Designing a nanobody against the aspartate carbamoyltransferase regulatory chain

The target is the aspartate carbamoyltransferase regulatory chain from a Candidatus Woesearchaeota archaeon.

Target sequence: MAENKGLMVQKIENGIVIDHIPKMASSRIVRMLHLHDRFEFYNGINCRSNKLGRKDFIKIVKGDLSNEELNKIAMVAPGATVMRIKGFEIVEKIPITISDEIKNLVKCPNTGCITNQEPYKKTHFIKLSDKPLKIKCRFCERTFKEGEFEFL

Starting nanobody, numbered sequentially rather than by an antibody scheme: QVQLVESGGGSVQAGGSLRLSCAASGSTSSVKTYGWFRQAPGKEREGVAALDVDLGVTYYADSVKGRFTVSLDNAKNTVYLQMNSLKPEDTALYYCAAGEDEGDISLEEEDYDYWGQGTQVTVSA

Computed backbone of the complex, before any changes:
């Protein structure tokens, strides 16, 4: 029986906290980034949040996330905050926002798009708006909204 | 239902040190984060340091990093702010705050649920 099964007893010397995740979005992050195969982590679901009313969070006990992974989190959980911890201290606190250019993160929902054909697997989208989230494919020029696209 | 009482403020010359204390009482088991804030005359209150109770993780404003250390004595429910290498710019009313949101290690006032009345720190040139 591990002494650190409860969140309150596990210290994080060199890890990551992803906070301010919209309720229910943490399970998509875990699956999208394959966290369960890569890291020891704790996941809070439907927790109290002064900022959001309700939130999820993820606490990675040891490890880091790449900028590409941060960009994927932004598409699923805009407004989330990533905290990098070194030596038991937060050394970087990054609000996660969706960039204007979205490269190689999203599959074009237009099945006729050249990006869905071999060998053209690279994708490039432009963000048109945040609320509602709308993106436009640079190859086929079609516009898609939240819920109409999948991640690569 | 959490009460916070700061103490340890006072006057010190630049380069000196002070240690602030914040005694927490009431339903302290619900507290997930403690924070220290300060407000200089004519300025907005700003976050100085924060500590997550369970993770043992700390966070500092850039202006105090390397000089200030926040710590917690769980047995006494007392949070400390050790302030070293003090500068006149550190002169302010210092507040202790406590928050109940899990995972939220923050220097933003809006993320804290309970506040003390403050203790004055004055640093002379």
């Amino acid at each position: 029986m591990a002494e650190n099964k409860g969140l309150m007893v596990q210290k994080i010397e060199n890890g990551i906290v992803i906070d301010h995740i919209p309720k229910m979005a943490s399970s998509r992050i875990v699956r999208m980034l394959h966290l369960h195969d890569r890291f020891e982590f704790y996941n809070g679901i439907n927790c109290r949040s002064n900022k959001l009313g309700r939130k999820d969070f993820i606490k990675i006990v040891k490890g880091d996330l790449s900028n590409e992974e941060l960009n994927k989190i932004a598409m699923v959980a805009p407004g989330a905050t990533v905290m990098r911890i070194k030596g038991f201290e937060i050394v970087e606190k990054i609000p996660i926002t969706i960039s204007d250019e979205i490269k190689n993160l999203v599959k074009c929902p237009n099945t006729g798009c050249i990006t869905n054909q071999e060998p053209y697997k690279k994708t490039h989208f432009i963000k048109l708006s945040d609320k509602p989230l709308k993106i436009k494919c640079r190859f086929c020029e079609r516009t898609f909204k939240e819920g109409e696209f999948e991640f690569l | 239902q959490v009460q916070l009482v700061e103490s340890g403020g006072g006057s010190v010359q630049a380069g000196g040190s002070l240690r602030l204390s914040c005694a927490a009482s009431g339903s302290t088991s619900s507290v997930k984060t403690y924070g220290w804030f300060r407000q200089a005359p004519g300025k907005e209150r700003e976050g100085v340091a924060a500590l997550d109770v369970d993770l043992g993780v700390t966070y500092y404003a850039d202006s105090v990093k390397g000089r200030f250390t926040v710590s917690l004595d769980n047995a006494k429910n007392t949070v400390y702010l050790q302030m070293n290498s003090l500068k006149p710019e550190d002169t302010a009313l210092y507040y202790c705050a406590a928050g109940e949101d899990e995972g939220d290690i923050s220097l933003e006032e809006e993320d804290y649920d309970y506040w003390g009345q403050g203790t004055q720190v004055t640093v002379s040139a």

All structures and binding outcomes here are computed predictions, not measurements.

The first candidate is Lys32Tyr+Leu55Trp. The binder's Lys32, in CDR1, has no lasting target contact, while its Leu55, in CDR2, lies against target Ile12 and Lys59 and shares a backbone hydrogen bond with Ile12. The pair outperforms the starting design in silico and becomes the baseline. Tyr32 also lacks steady contact, but Trp55 spreads across target Val9, Ile12, Tyr42, Phe57 and Lys59. Binder Asp52 gains a salt bridge to target Lys59, while binder Glu100 and Glu102 lose theirs. The broad indole ring probably covers this largely hydrophobic patch better, although neither edit is tested alone.

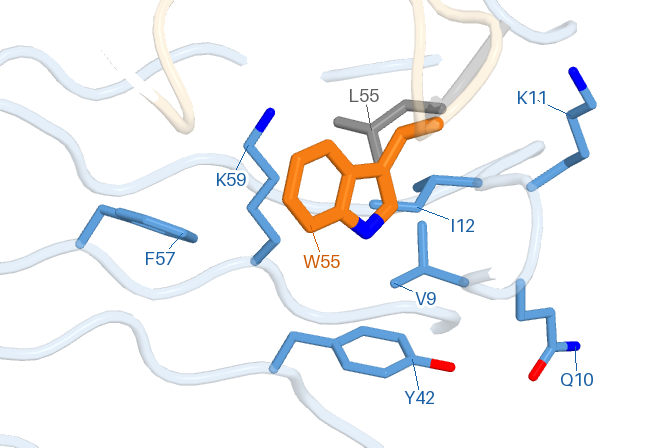
Leu55Trp near target Val9, Ile12, Tyr42, Phe57 and Lys59, with the old side chain gray, the new one orange and target residues blue. Here and below, any dashes link polar atoms that lie close in one sampled model; only those that persist from model to model count as bonds in the text.

Next comes Thr58Val+Tyr59Leu, in CDR2. Thr58 forms backbone hydrogen bonds with target Phe88 and Ile90, and Tyr59 rests against target Met83 and Ile90. The candidate scores level with the baseline and is set aside. Val58 keeps the backbone bonds and adds contact with target Glu89, while Leu59 retains only Ile90. Main-chain pairing can survive a side-chain swap, which may explain the tolerance.

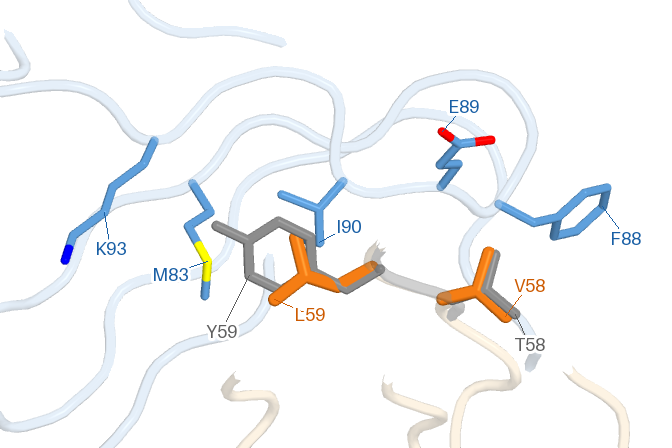
Thr58Val+Tyr59Leu beside target Met83, Phe88, Glu89 and Ile90.

In Asp54Asn+Ile105Pro, the CDR2 residue Asp54 only grazes target Leu7 and Val9, and the CDR3 residue Ile105 leans on target Ile90. The score is essentially unchanged, so the baseline stays. Asn54 settles against target Val9, and Pro105 preserves the Ile90 contact. Binder Trp55 gains target Gln10 but loses Val9 and Phe57, so gains and losses may cancel.

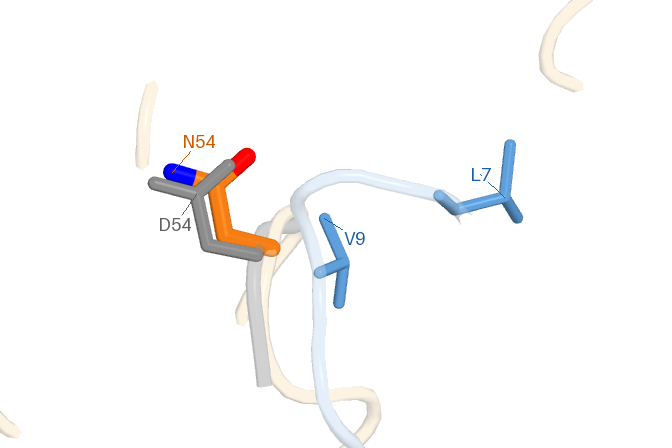
Asp54Asn beside target Leu7 and Val9.

Gly56Gln+Asp104Tyr alters both loops. Gly56 hardly reaches target Phe88, and Asp104 sits close to the like charge of target Asp19. This candidate underperforms the baseline in silico. Gln56 meets target Lys11, but Tyr104 only skims target Asp19, His20 and Lys55, and binder Trp55 loses target Phe57. Removing a repulsion is not enough here, perhaps because the bulky ring finds no firm partner, though either edit could be responsible.

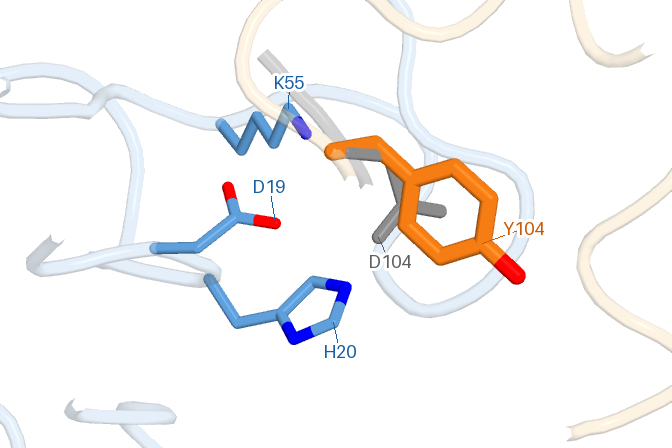
Asp104Tyr near target Asp19, His20 and Lys55.

Gly103Asp+Asp113Leu changes CDR3. Gly103 lies in light contact with target Val17, Asp19, Lys55, Phe57 and Lys59. Asp113 forms a salt bridge with target Arg48 and a hydrogen bond with target Asn50. The candidate scores far below the baseline, and the model cannot place it reliably. Aspartate may crowd the space at 103 and repel target Asp19, while leucine cannot make the polar bonds at 113. The two effects cannot be separated.

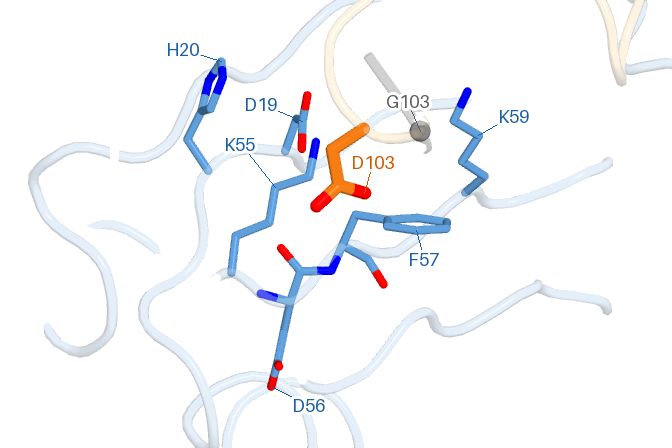
Gly103Asp, laid onto the earlier design's pose, near target Asp19, Lys55, Phe57 and Lys59.

Asp101Leu is a single CDR3 edit. Asp101 forms a salt bridge with target Arg48, fits against target Ser49 and Asn50, and hydrogen bonds to the Asn50 backbone. In silico, the candidate underperforms by a wide margin, with no dependable binding geometry. Leucine offers neither charge nor a side-chain hydrogen bond acceptor, which likely makes it a poor match for this polar site.

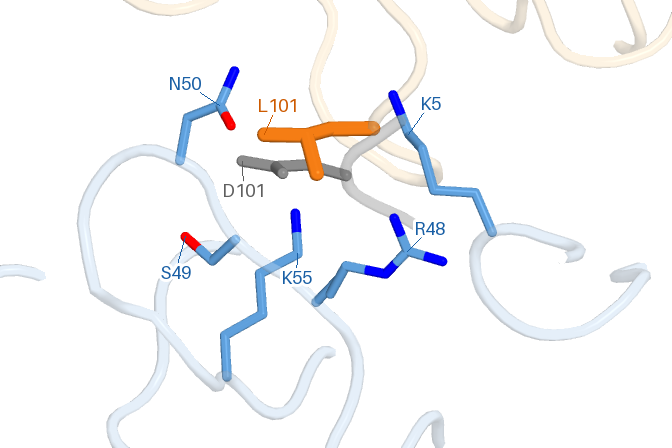
Asp101Leu near target Arg48, Ser49 and Asn50.

Asp101Thr replaces the same aspartate, with its bonds to target Arg48 and Asn50, by a small polar residue. It scores far below the baseline. Thr101 merely brushes target Arg48, Ser49, Asn50 and Lys55, and new bonds from binder Asp104 to target His20 and Lys55 do not compensate. Together, the two substitutions suggest that position 101 needs the carboxylate, with polarity alone being insufficient.

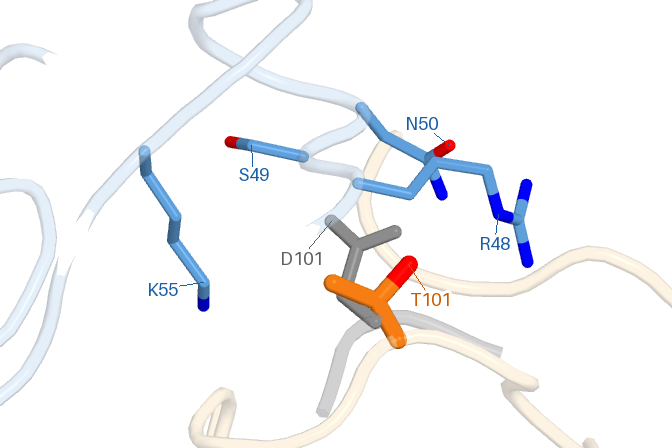
Asp101Thr near target Arg48, Ser49, Asn50 and Lys55.

Trp55Tyr+Gly56Glu returns to CDR2, where Trp55 covers target Val9, Ile12, Tyr42, Phe57 and Lys59, and Gly56 just reaches target Phe88. The candidate ties with the baseline and is not kept. Tyr55 holds all of those partners except Phe57, and Glu56 forms a salt bridge with target Lys11. A smaller aromatic ring seems workable, although the new charge pair may be offsetting a cost.

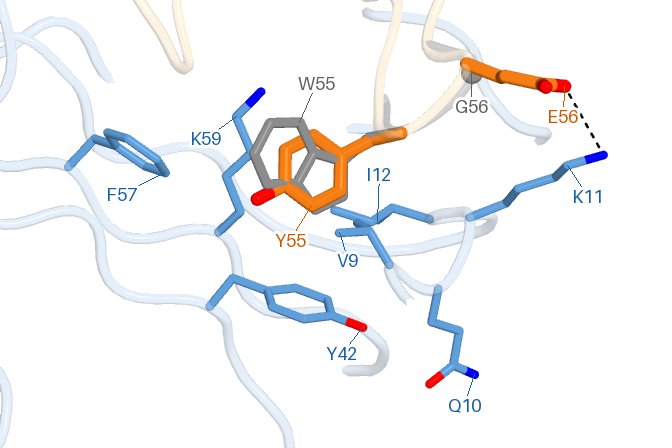
Trp55Tyr+Gly56Glu near target Val9, Lys11, Ile12, Tyr42, Phe57 and Lys59.

Asp54Glu+Gly103Asp edits two residues with only faint contacts, Asp54 by target Leu7 and Val9, and Gly103 by target Asp19, Phe57 and their neighbors. It underperforms the baseline heavily in silico, and its placement is uncertain. Suspicion falls on Asp103, which also appeared in an earlier steep drop, but the longer acid at 54 may contribute.

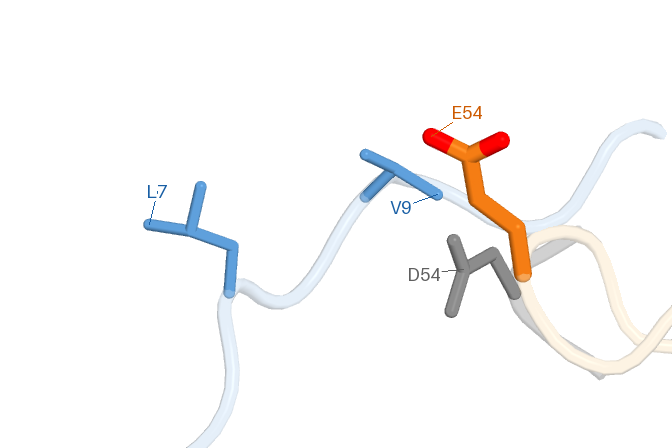
Asp54Glu, laid onto the earlier design's pose, beside target Leu7 and Val9.

Trp55Thr+Gly103Asp pairs that same glycine edit with replacement of the ring lying over target Ile12, Tyr42 and Phe57. The score falls far below the baseline, and no trustworthy complex emerges. Threonine is probably too small to cover the patch. However, every candidate containing Asp103 has behaved this way, so the result says little about Thr55 itself.

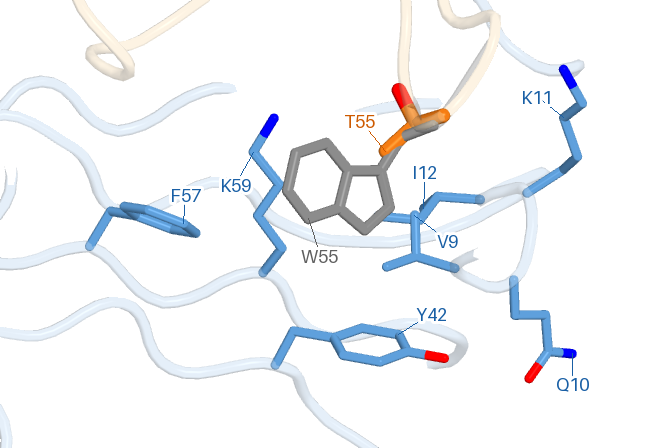
Trp55Thr, laid onto the earlier design's pose, near target Val9, Ile12, Tyr42 and Phe57.

Asp54Ser acts alone on the aspartate that grazes target Leu7 and Val9. It scores above the baseline and is carried forward. Ser54 makes backbone-to-backbone hydrogen bonds with target Val9 and Gln10, and binder Glu100 regains its salt bridge with target Arg48. Because the new bonds at 54 use the main chain, the likely benefit is that a small, neutral side chain lets the two backbones approach.

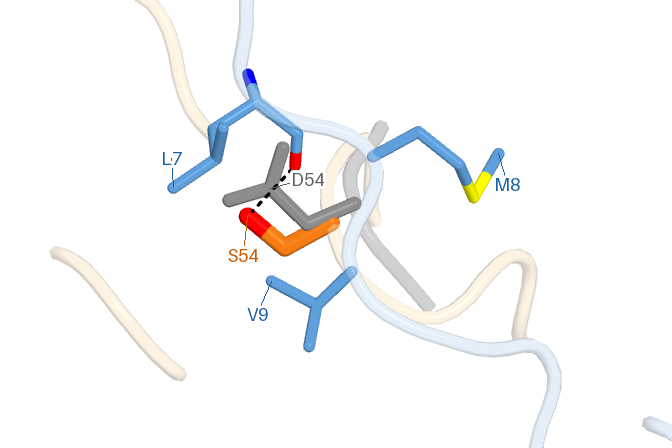
Asp54Ser beside target Leu7, Met8 and Val9.

Ser54Asp+Glu100Tyr replaces that serine, bonded to target Val9 and Gln10, and the CDR3 glutamate paired with target Arg48. The candidate substantially underperforms the new baseline in silico. Asp54 keeps only the Gln10 bond, Tyr100 lies against Arg48 without a charge pair, and binder Gly103 loses a backbone hydrogen bond to target Lys59. Reversing a helpful edit plausibly explains part of the drop, and Tyr100 may add to it.

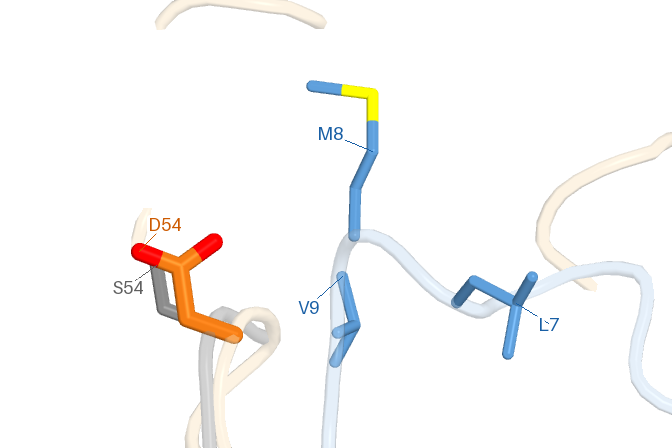
Ser54Asp beside target Leu7, Met8 and Val9.

In Gly56Ala+Asp113Ser, the glycine lightly touches target Met8 and Phe88, and the aspartate bonds to target Arg48 and Asn50. The pair scores below the baseline. Ala56 gains no real contact, and Ser113 keeps only a glancing one with target Asn50. The lost polar bonds might matter, but so might the reduced backbone freedom at 56.

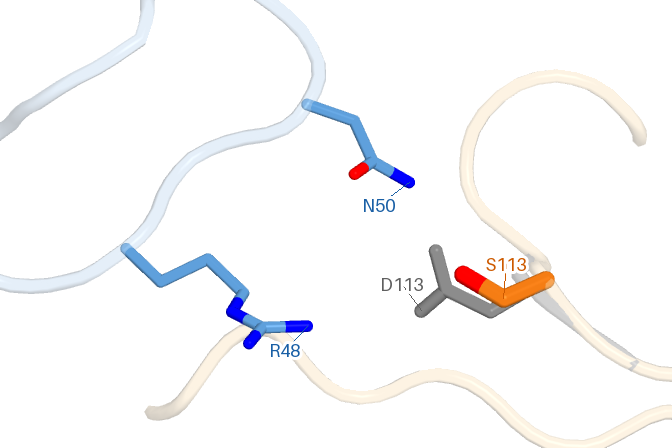
Asp113Ser near target Arg48 and Asn50.

Asp104Thr+Asp111Glu edits two CDR3 acids. Asp104 faces the negative charge of target Asp19, and Asp111 is only marginally in contact with target His20 and Asn50. This candidate outperforms the baseline in silico and takes its place. Thr104 hydrogen bonds to target Asp19 and Lys55, while Glu111 makes a hydrogen bond with target His20 and a backbone one with Asn50. Binder Glu100 again loses its salt bridge. Threonine appears to turn a repulsion into a bond and glutamate to supply extra reach, but the credit belongs to the pair.

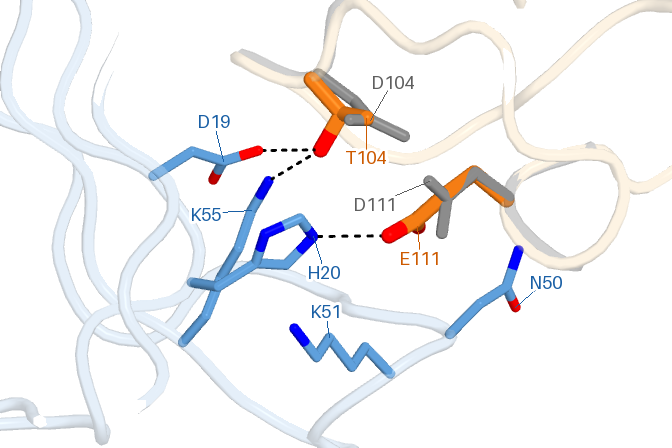
Asp104Thr+Asp111Glu near target Asp19, His20, Asn50 and Lys55.

Trp55Leu+Thr104Asp restores two starting residues. In this baseline, Trp55 contacts target Ile12, Tyr42, Phe57 and Lys59, and Thr104 bonds to target Asp19 and Lys55. The candidate scores far below it. Leu55 keeps a backbone bond to target Ile12 but gives up Tyr42 and Phe57, and Asp104 again confronts target Asp19. Binder Asp52 and Gly103 also lose their bonds to target Lys59. This supports the value of the ring and the hydroxyl without apportioning it between them.

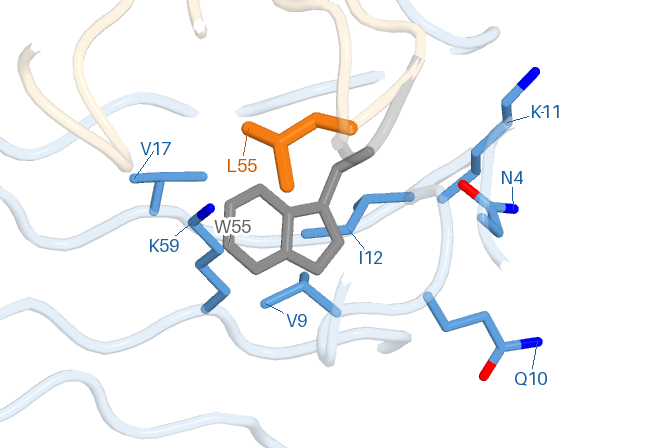
Trp55Leu near target Val9, Ile12, Val17 and Lys59.

Asp113Lys reverses the charge of the residue bonded to target Arg48 and Asn50. The score stays about even, and the baseline is retained. Lys113 sits near the like charge of target Arg48, and binder Glu111 loses its bond to target Asn50, but binder Glu100 picks up a salt bridge with Arg48. That may compensate. The salt bridge at 113 thus looks dispensable, and its loss is a doubtful explanation for the earlier drops with leucine and serine.

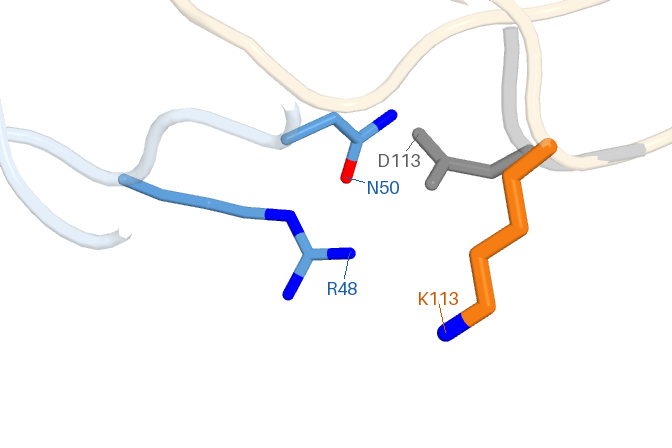
Asp113Lys near target Arg48 and Asn50.

Gly103Phe puts a ring on the glycine whose backbone hydrogen bonds to target Lys59. In silico it underperforms the baseline. Phe103 lies against target Phe57 and Lys59, but the backbone bond disappears, and binder Trp55 loses both its Phe57 contact and its backbone bond to target Ile12. The ring seems to compete with Trp55 for space. Crowding would also fit the results with Asp103.

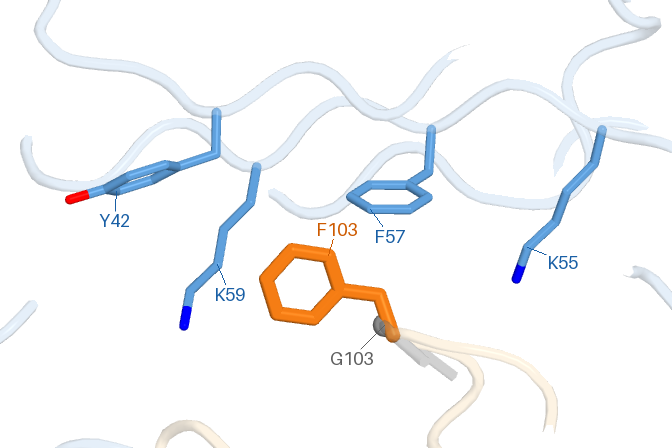
Gly103Phe near target Tyr42, Lys55, Phe57 and Lys59.

Tyr112Glu changes a CDR3 residue that scarcely meets target Asn50. It scores on a par with the baseline and is not adopted. Glu112 is just as peripheral, which probably explains why so large a chemical change matters so little.

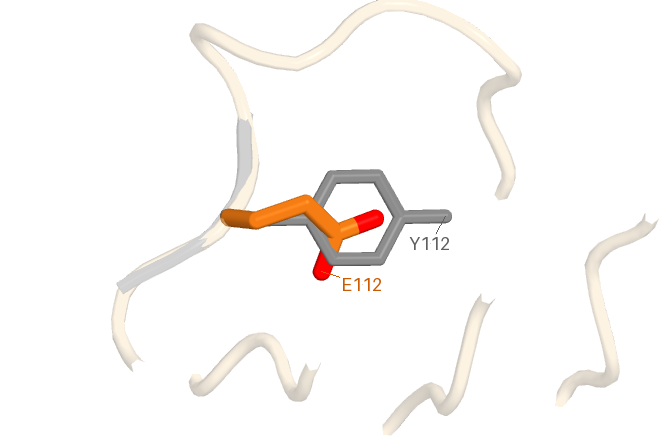
Tyr112Glu, with no target residue close enough to be drawn.

The best design overall carries Lys32Tyr+Asp54Ser+Leu55Trp+Asp104Thr+Asp111Glu. It scores far above the starting design, and its interface is predicted with confidence.

Final sequence: QVQLVESGGGSVQAGGSLRLSCAASGSTSSVYTYGWFRQAPGKEREGVAALDVSWGVTYYADSVKGRFTVSLDNAKNTVYLQMNSLKPEDTALYYCAAGEDEGTISLEEEEYDYWGQGTQVTVSA

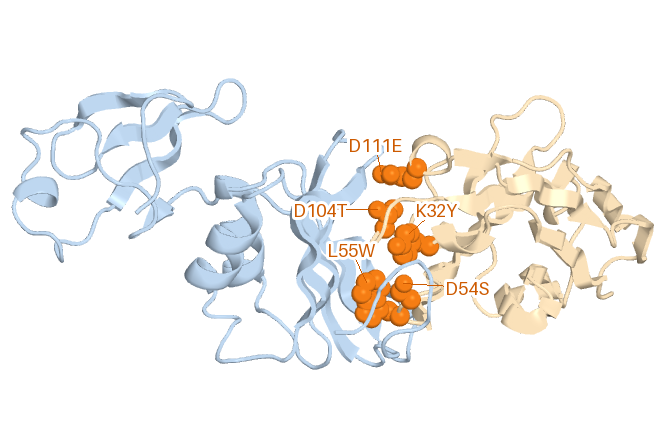
The whole final complex, with the target pale blue, the binder pale orange and the side chains that differ from the start as orange spheres.

In CDR2, the predictions favor a large aromatic residue at binder position 55, covering target Ile12, Tyr42, Phe57 and Lys59, with Asp52 nearby to pair with that lysine. They favor a small, neutral serine at 54, whose backbone meets target Val9. Binder residues 57 to 60 run along the target around Ile90, held by backbone bonds from 58 and by nonpolar contacts that tolerate some substitution.

In CDR3, the predictions favor aspartate at 101 for target Arg48 and Asn50, and glycine at 103, which leaves room and bonds to target Lys59. Threonine at 104 and glutamate at 111 are favored together, serving target Asp19, Lys55, His20 and Asn50. Positions 112 and 113 appear more permissive. The changes to avoid, by these predictions, are removing the carboxylate at 101, adding bulk or negative charge at 103, and shrinking the ring at 55 to an aliphatic side chain while placing an acid beside target Asp19.